Substitutions in a nanobody against a putative DNA-binding protein from Enterobacterales

Target sequence: MPVSDTPEQAENMRIRAELVTIINNWIEQQGFSQAQAASALGVTQPRISELARGKIQIFSIDKLITMMAHAGLHIQRIEVQYPHAA

Starting nanobody, numbered sequentially along the chain: QVQLVESGGGSVQAGGSLRLSCAASGTTSSIYTMGWFRQAPGKEREGVAALLTLLGRTYYADSVKGRFTVSLDNAKNTVYLQMNSLKPEDTALYYCAATKGLPVRPLRADQYDYWGQGTQVTVSA

A model of the two together, with the target as the first chain:
Amino acid sequence: MPVSDTPEQAENMRIRAELVTIINNWIEQQGFSQAQAASALGVTQPRISELARGKIQIFSIDKLITMMAHAGLHIQRIEVQYPHAA
Amino acid sequence: QVQLVESGGGSVQAGGSLRLSCAASGTTSSIYTMGWFRQAPGKEREGVAALLTLLGRTYYADSVKGRFTVSLDNAKNTVYLQMNSLKPEDTALYYCAATKGLPVRPLRADQYDYWGQGTQVTVSA
Repeated sequence: MPVSDTPEQAENMRIRAELVTIINNWIEQQGFSQAQAASALGVTQPRISELARGKIQIFSIDKLITMMAHAGLHIQRIEVQYPHAA
Repeated sequence: QVQLVESGGGSVQAGGSLRLSCAASGTTSSIYTMGWFRQAPGKEREGVAALLTLLGRTYYADSVKGRFTVSLDNAKNTVYLQMNSLKPEDTALYYCAATKGLPVRPLRADQYDYWGQGTQVTVSA
């Protein structure tokens, strides 16, 4: 399954998966065609097709945040789980 | 390049339980979604449950919510479907499916690239 070679890579991929899921759900909620989604997110239609298929390995976190900002999607809060004080 | 093998099917009386397994092999490192589908005689194949492997997020058809649970053992590359409170209408050939993507509609069969051969589940009254 999708376990990366390092914990750092695994966390990065998990965050990409979350952002891609958020963007794709938003596209669905808006009822956008791929052309409309491309315009709203500031990317080409082939990039929207890749996003729709969940090809998270080709989208950096930086790129995903840039796409969200272009569309007016803003992250309001980031919540972190800290290690146990065992 | 990805092979899926289902097991755990069989016959059971209504109210019983079964656990299906789907072992994945081959190039599995980028499988981000696993799903369970079923097809009864004379009916269209329908999505039953799905799991996003990176996020642990699960999806269920309304007809099975509260009765079925999908789970993943990542170390064994195996996804499970625990089926409780089985009904005769759950009788079907159950298929495991996988894709290297994150589909928006994970209970849609056209979102999946790899398929198992199926395992029969029969629930008698």

All structures and outcomes here are computed predictions, with no experiment behind them.

Problem: The binder's V104, in CDR3, rests against the target's N24 and E28. How does V104->A affect recognition?

Solution: Predicted recognition suffers, and the model cannot place the binder reliably. Alanine is probably too short to cover this helix surface.

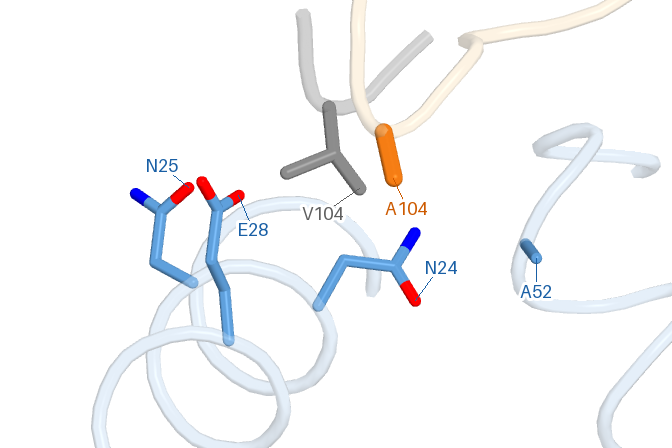
V104->A near the target's N24, E28 and A52, with the old side chain gray, the new one orange and target residues blue. Only one of the repeated predictions is pictured each time, with dashes for its possible hydrogen bonds; the discussion ignores those that don't recur across predictions.

Problem: The binder's T28, in CDR1, grazes the target's M1 and P2, while L54, in CDR2, lies against the target's P2, M13 and A17. Does the variant with T28->F and L54->R enhance binding?

Solution: No, it greatly reduces predicted binding, and the pose is uncertain. Arginine may suit that nonpolar patch poorly, but either substitution could be responsible.

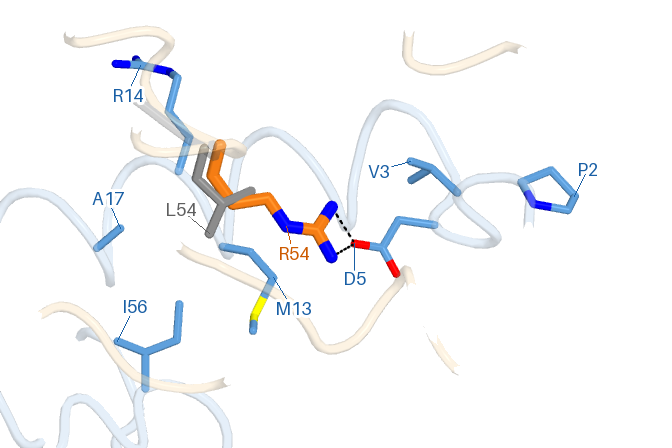
L54->R near the target's P2, M13, R14 and A17.

Problem: In CDR3, R105 forms a salt bridge with the target's E28. What happens to binding with R105->S?

Solution: Predicted binding gets weaker, and no dependable pose emerges. Short, neutral serine presumably cannot replace the charge pairing.

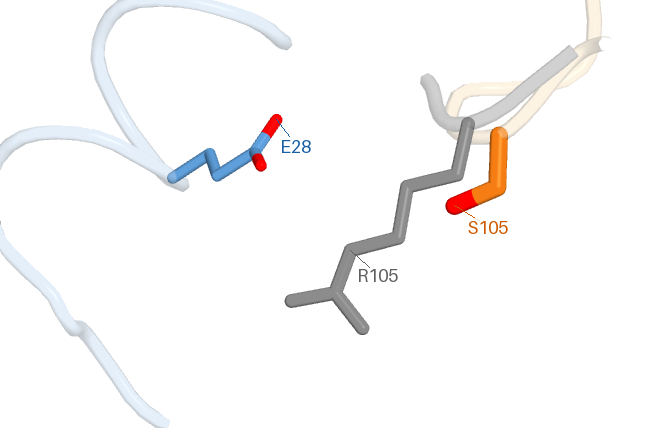
R105->S beside the target's E28.

Problem: M34, in CDR1, touches the target's M1. What does M34->D do to recognition?

Solution: Modelled recognition suffers, with the binder's placement left in doubt. A carboxylate is probably a poor partner for methionine, and may also disturb the nanobody's own packing.

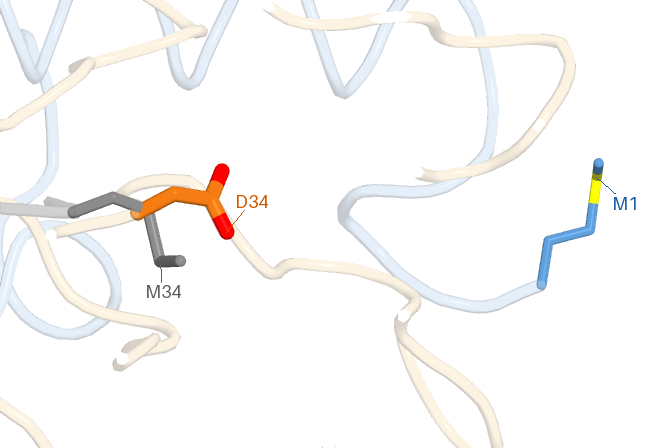
M34->D beside the target's M1.

Problem: In CDR3, K100 brushes the target's G54, and G101 brushes the target's R53 and G54. Does combining K100->D and G101->Y enhance binding?

Solution: No, it reduces predicted binding. The pose is too uncertain to interpret, so the charge reversal and the added ring cannot be judged separately.

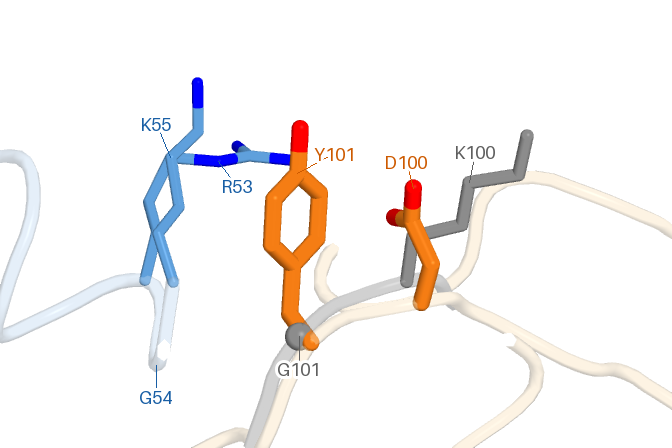
K100->D and G101->Y near the target's R53, G54 and K55.

Problem: T53, in CDR2, sits against the target's M1 and P2. What happens to binding if we go with T53->I?

Solution: Predicted binding improves, and this variant becomes the running best. I53 touches only the target's P2. The binder's T28 gains a backbone hydrogen bond with the target's M1, while L54 loses the target's M13. Replacing a hydroxyl with hydrocarbon plausibly suits the target's nonpolar N-terminus.

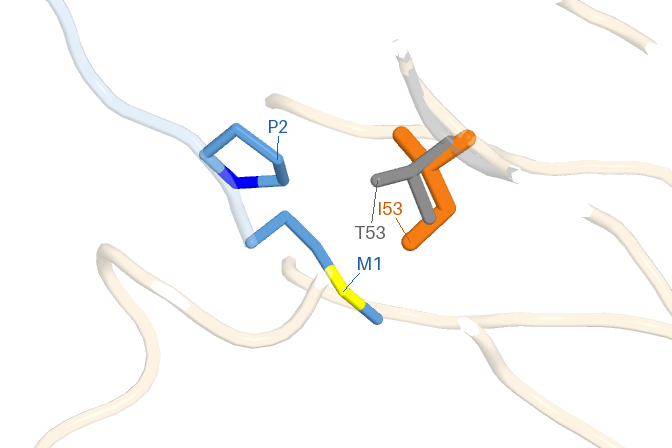
T53->I beside the target's M1 and P2.

Problem: L102, in CDR3, lies against the target's A17. How does L102->Y affect recognition?

Solution: Predicted recognition suffers. Tyrosine reaches the target's A17 and I56, and other binder residues gain contact with the target's M1. However, T28 loses its backbone bond, and L54 loses the target's P2 and A17. The large ring may be displacing neighbouring loops.

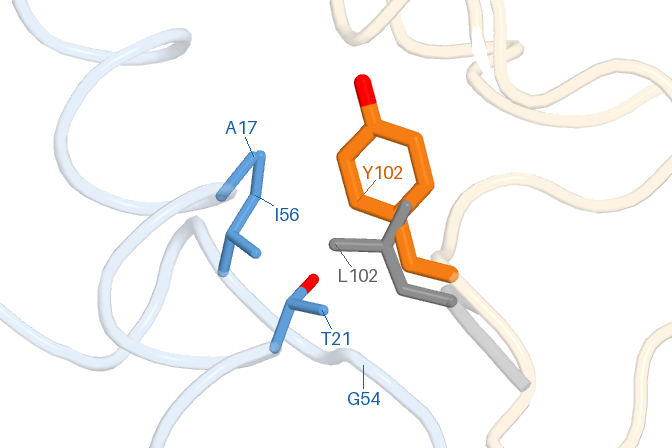
L102->Y among the target's A17, T21, G54 and I56.

Problem: The binder's G101 only skims the target's R53 and G54. Does the G101->K variant enhance binding?

Solution: No, it reduces modelled binding. Lysine does lie against the target's R53, but bringing positive charges together may cost more than the contact gains.

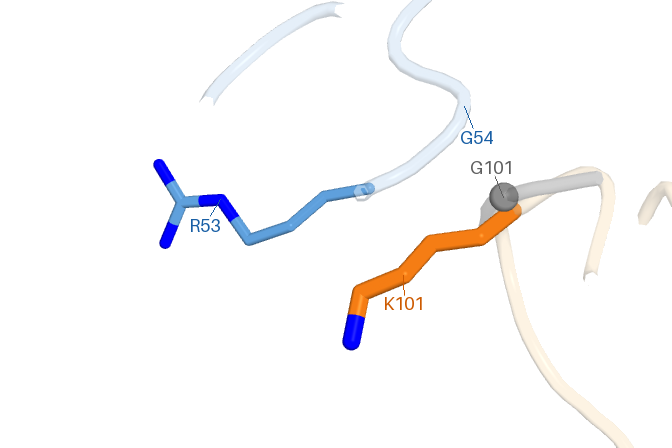
G101->K near the target's R53 and G54.

Problem: G101 still skims the target's R53 and G54, and L102 touches the target's A17. What happens with G101->Y and L102->V together?

Solution: Predicted binding improves greatly, and both substitutions join I53 in the running best. Y101 spreads across the target's R53, G54, K55 and Q57. V102 meets the target's A17 and I56 and forms a backbone hydrogen bond with its G54. The backbone of K100 bonds to the target's Q57, in place of Y32, and L54 trades the target's P2 for M13 and R14. A broad ring beside a compact residue seems to seat CDR3 well, though this variant cannot divide the credit.

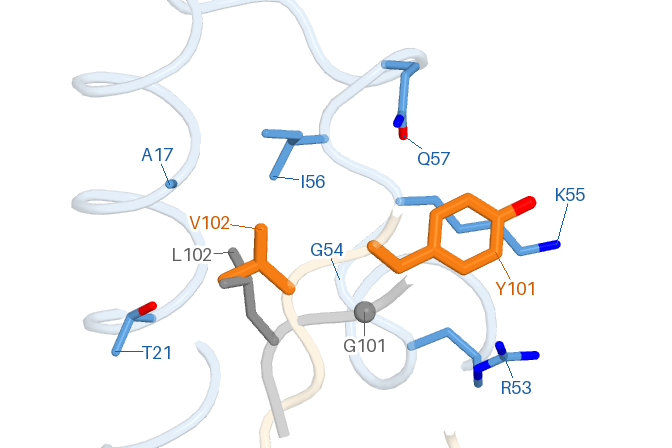
G101->Y and L102->V near the target's A17, R53, G54, K55, I56 and Q57.

Problem: S29, in CDR1, hydrogen-bonds to the target's S4, and P103, in CDR3, lightly touches the target's A52, R53 and G54. How do S29->Y and P103->L affect recognition?

Solution: Recognition is predicted to suffer. Y29 loses the hydrogen bond and merely brushes the target's P2 and V3, while L103 grazes its R53. Y32 takes over from Y101 against the target's Q57, and the backbones of V104 and Q111 lose their bonds to the target's A52 and R53. Either substitution might contribute.

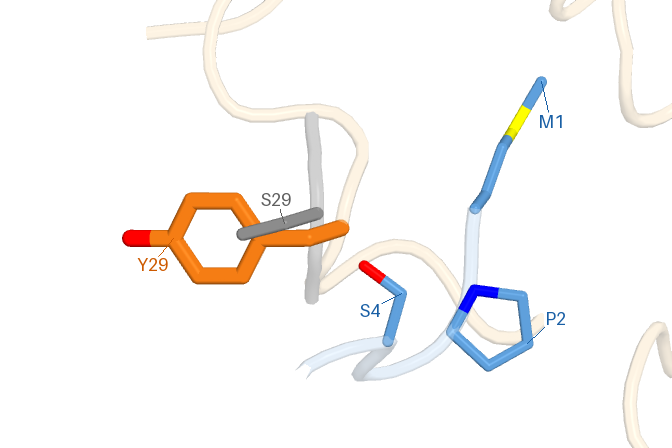
S29->Y near the target's M1, P2 and S4.

Problem: P103 has only that light contact with the target's A52, R53 and G54. Does P103->L alone enhance binding?

Solution: No, it reduces predicted binding. Leucine grazes the target's R53, and again Y101 loses the target's Q57 and V104 its backbone bond to the target's A52. Proline's rigid ring probably holds the loop in a shape that lets its neighbours bind.

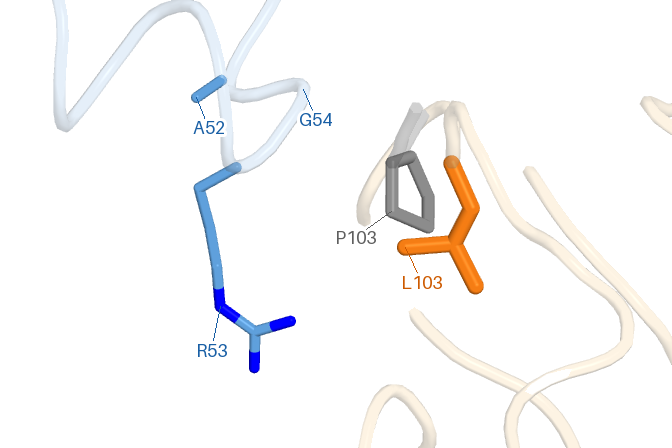
P103->L near the target's A52, R53 and G54.

Problem: V102 touches the target's A17 and I56 and bonds to the backbone of its G54. What happens if we go back with V102->L?

Solution: Predicted binding gets much weaker. Leucine keeps these contacts and also presses on the target's G54, but I53 loses the target's P2, L54 its R14, and V104 the backbone bond to its A52. Valine therefore matters in its own right beside Y101, probably because larger side chains crowd this spot.

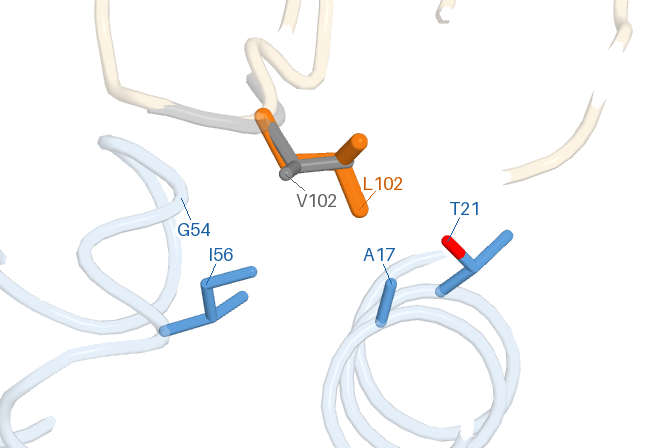
V102->L among the target's A17, T21, G54 and I56.

Problem: V104 now rests on the target's N24 and A52, with a backbone bond to the latter. What does V104->R do to recognition?

Solution: Modelled recognition improves, and R104 enters the running best. Arginine keeps these contacts, hydrogen-bonds to the target's N24 and extends over its I27 and E28. A long stem with a polar tip seems to match this mixed surface.

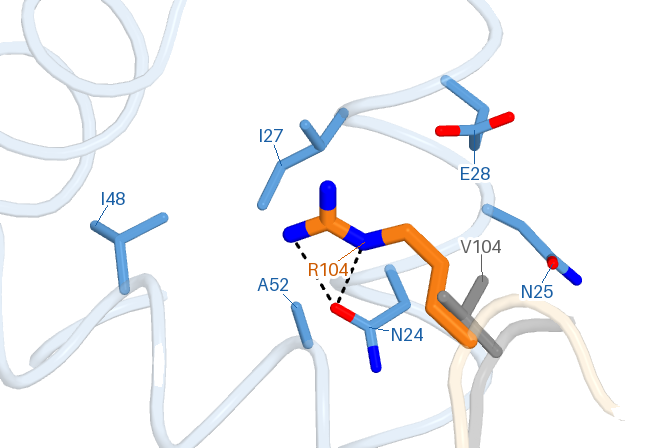
V104->R among the target's N24, I27, E28 and A52.

Problem: K100 hydrogen-bonds through its backbone to the target's Q57. Does the K100->N variant enhance binding?

Solution: No, it reduces expected binding. Asparagine keeps the bond, while R104 loses contact with the target's I27. These contacts do not clearly explain the decline.

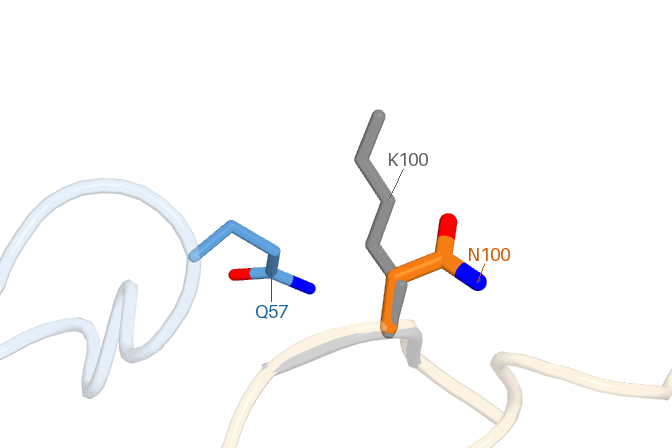
K100->N beside the target's Q57.

Problem: L55, in CDR2, lies against the target's A17 and E18, and Y112, in CDR3, brushes the target's R53. What happens with L55->I and Y112->M?

Solution: Predicted binding is roughly unchanged, and the running best stays as it is. I55 keeps leucine's contacts and adds the target's T21, M112 makes no lasting contact, and the binder's R57 loses its salt bridge with the target's E18. Gains and losses may cancel.

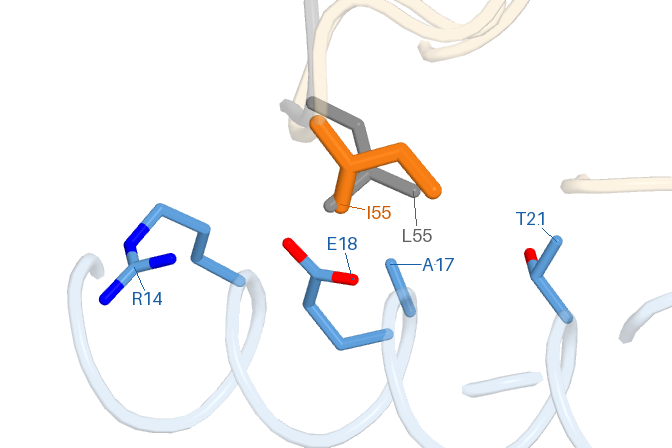
L55->I near the target's R14, A17, E18 and T21.

Problem: P103 skims the target's A52, R53 and G54, while R104 bonds to the target's N24 and A52 and covers its I27 and E28. How do P103->T and R104->V affect recognition?

Solution: Predicted recognition suffers. T103 has no stable contact, and V104 lies against the target's T21, N24 and N25 without arginine's hydrogen bonds. Valine has already fared worse than arginine here, so threonine's share is unclear.

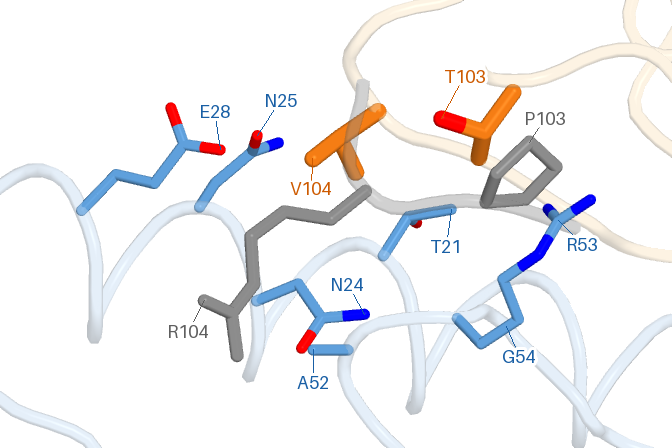
P103->T and R104->V near the target's T21, N24, N25, A52 and R53.

Problem: R104 spans the target's N24, I27, E28 and A52. Does the R104->L variant enhance binding?

Solution: No, it reduces computed binding. Leucine touches only the target's N24 and N25, and the hydrogen bonds at this position vanish. Nonpolar bulk apparently cannot replace arginine's reach and polar tip.

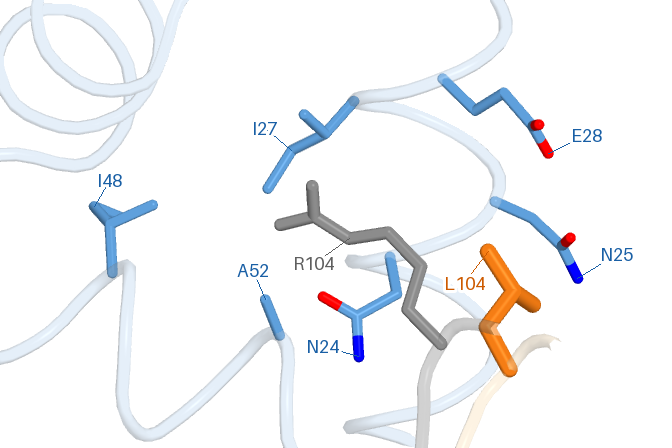
R104->L among the target's N24, N25, I27, E28 and A52.

Problem: S29 now only grazes the target's P2, V3 and S4. What happens to binding with S29->L?

Solution: Predicted binding gets much weaker. Leucine makes no sustained contact. In CDR1, I31 loses the target's M1, and Y32 its M13 and I56, although L55, Y101 and V102 gain contacts with the target's T21, I56 and V20, respectively. Small, polar serine may help keep CDR1 in position.

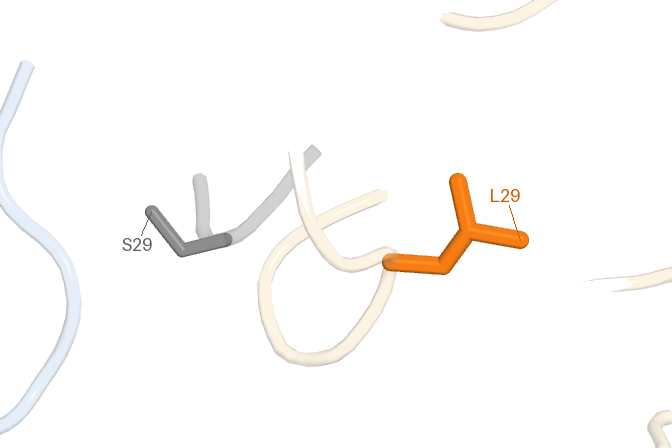
S29->L, with the old binder laid onto the new pose and no target residue close enough to draw.

The overall best carries T53->I, G101->Y, L102->V and V104->R. Its predicted binding is far better than that of the start, and its interface is modelled with confidence.

Final sequence: QVQLVESGGGSVQAGGSLRLSCAASGTTSSIYTMGWFRQAPGKEREGVAALLILLGRTYYADSVKGRFTVSLDNAKNTVYLQMNSLKPEDTALYYCAATKYVPRRPLRADQYDYWGQGTQVTVSA

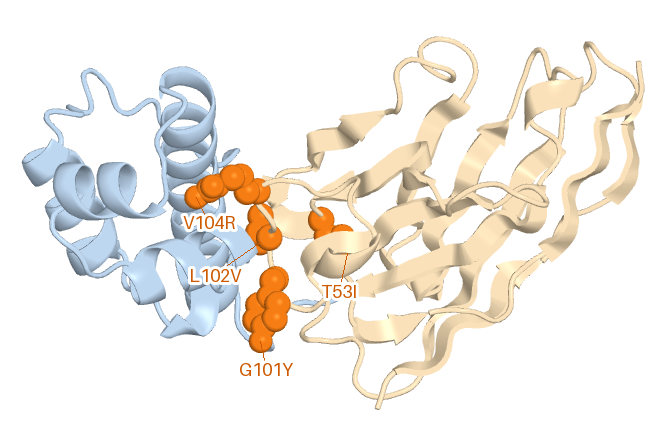
The final complex, with the target pale blue, the binder pale orange and side chains that differ from the start as orange spheres.

What does this target want from a binder? The predictions favor a CDR3 that follows the target's backbone at A52 and G54. That means tyrosine at binder position 101 across the target's R53 to Q57 stretch, together with compact valine at 102 against the target's A17 and I56, and proline at 103, probably for loop shape. They favor arginine at 104 to reach the target's N24 and I27, and at 105 to pair with its E28. The binder's D113 also pairs with the target's R53, though it was never varied.

Elsewhere, the predictions favor nonpolar side chains: I31 and M34 around the target's M1, isoleucine at binder position 53, and L54 and L55 along the helix bearing the target's M13 and A17. They also favor keeping the binder's S29 and K100. They disfavor aspartate at binder position 34, lysine at 101, anything tried that is larger than valine at 102, shorter nonpolar residues at 104, and leucine at 29 or 103, where the original residue seems to matter despite scarcely touching the target.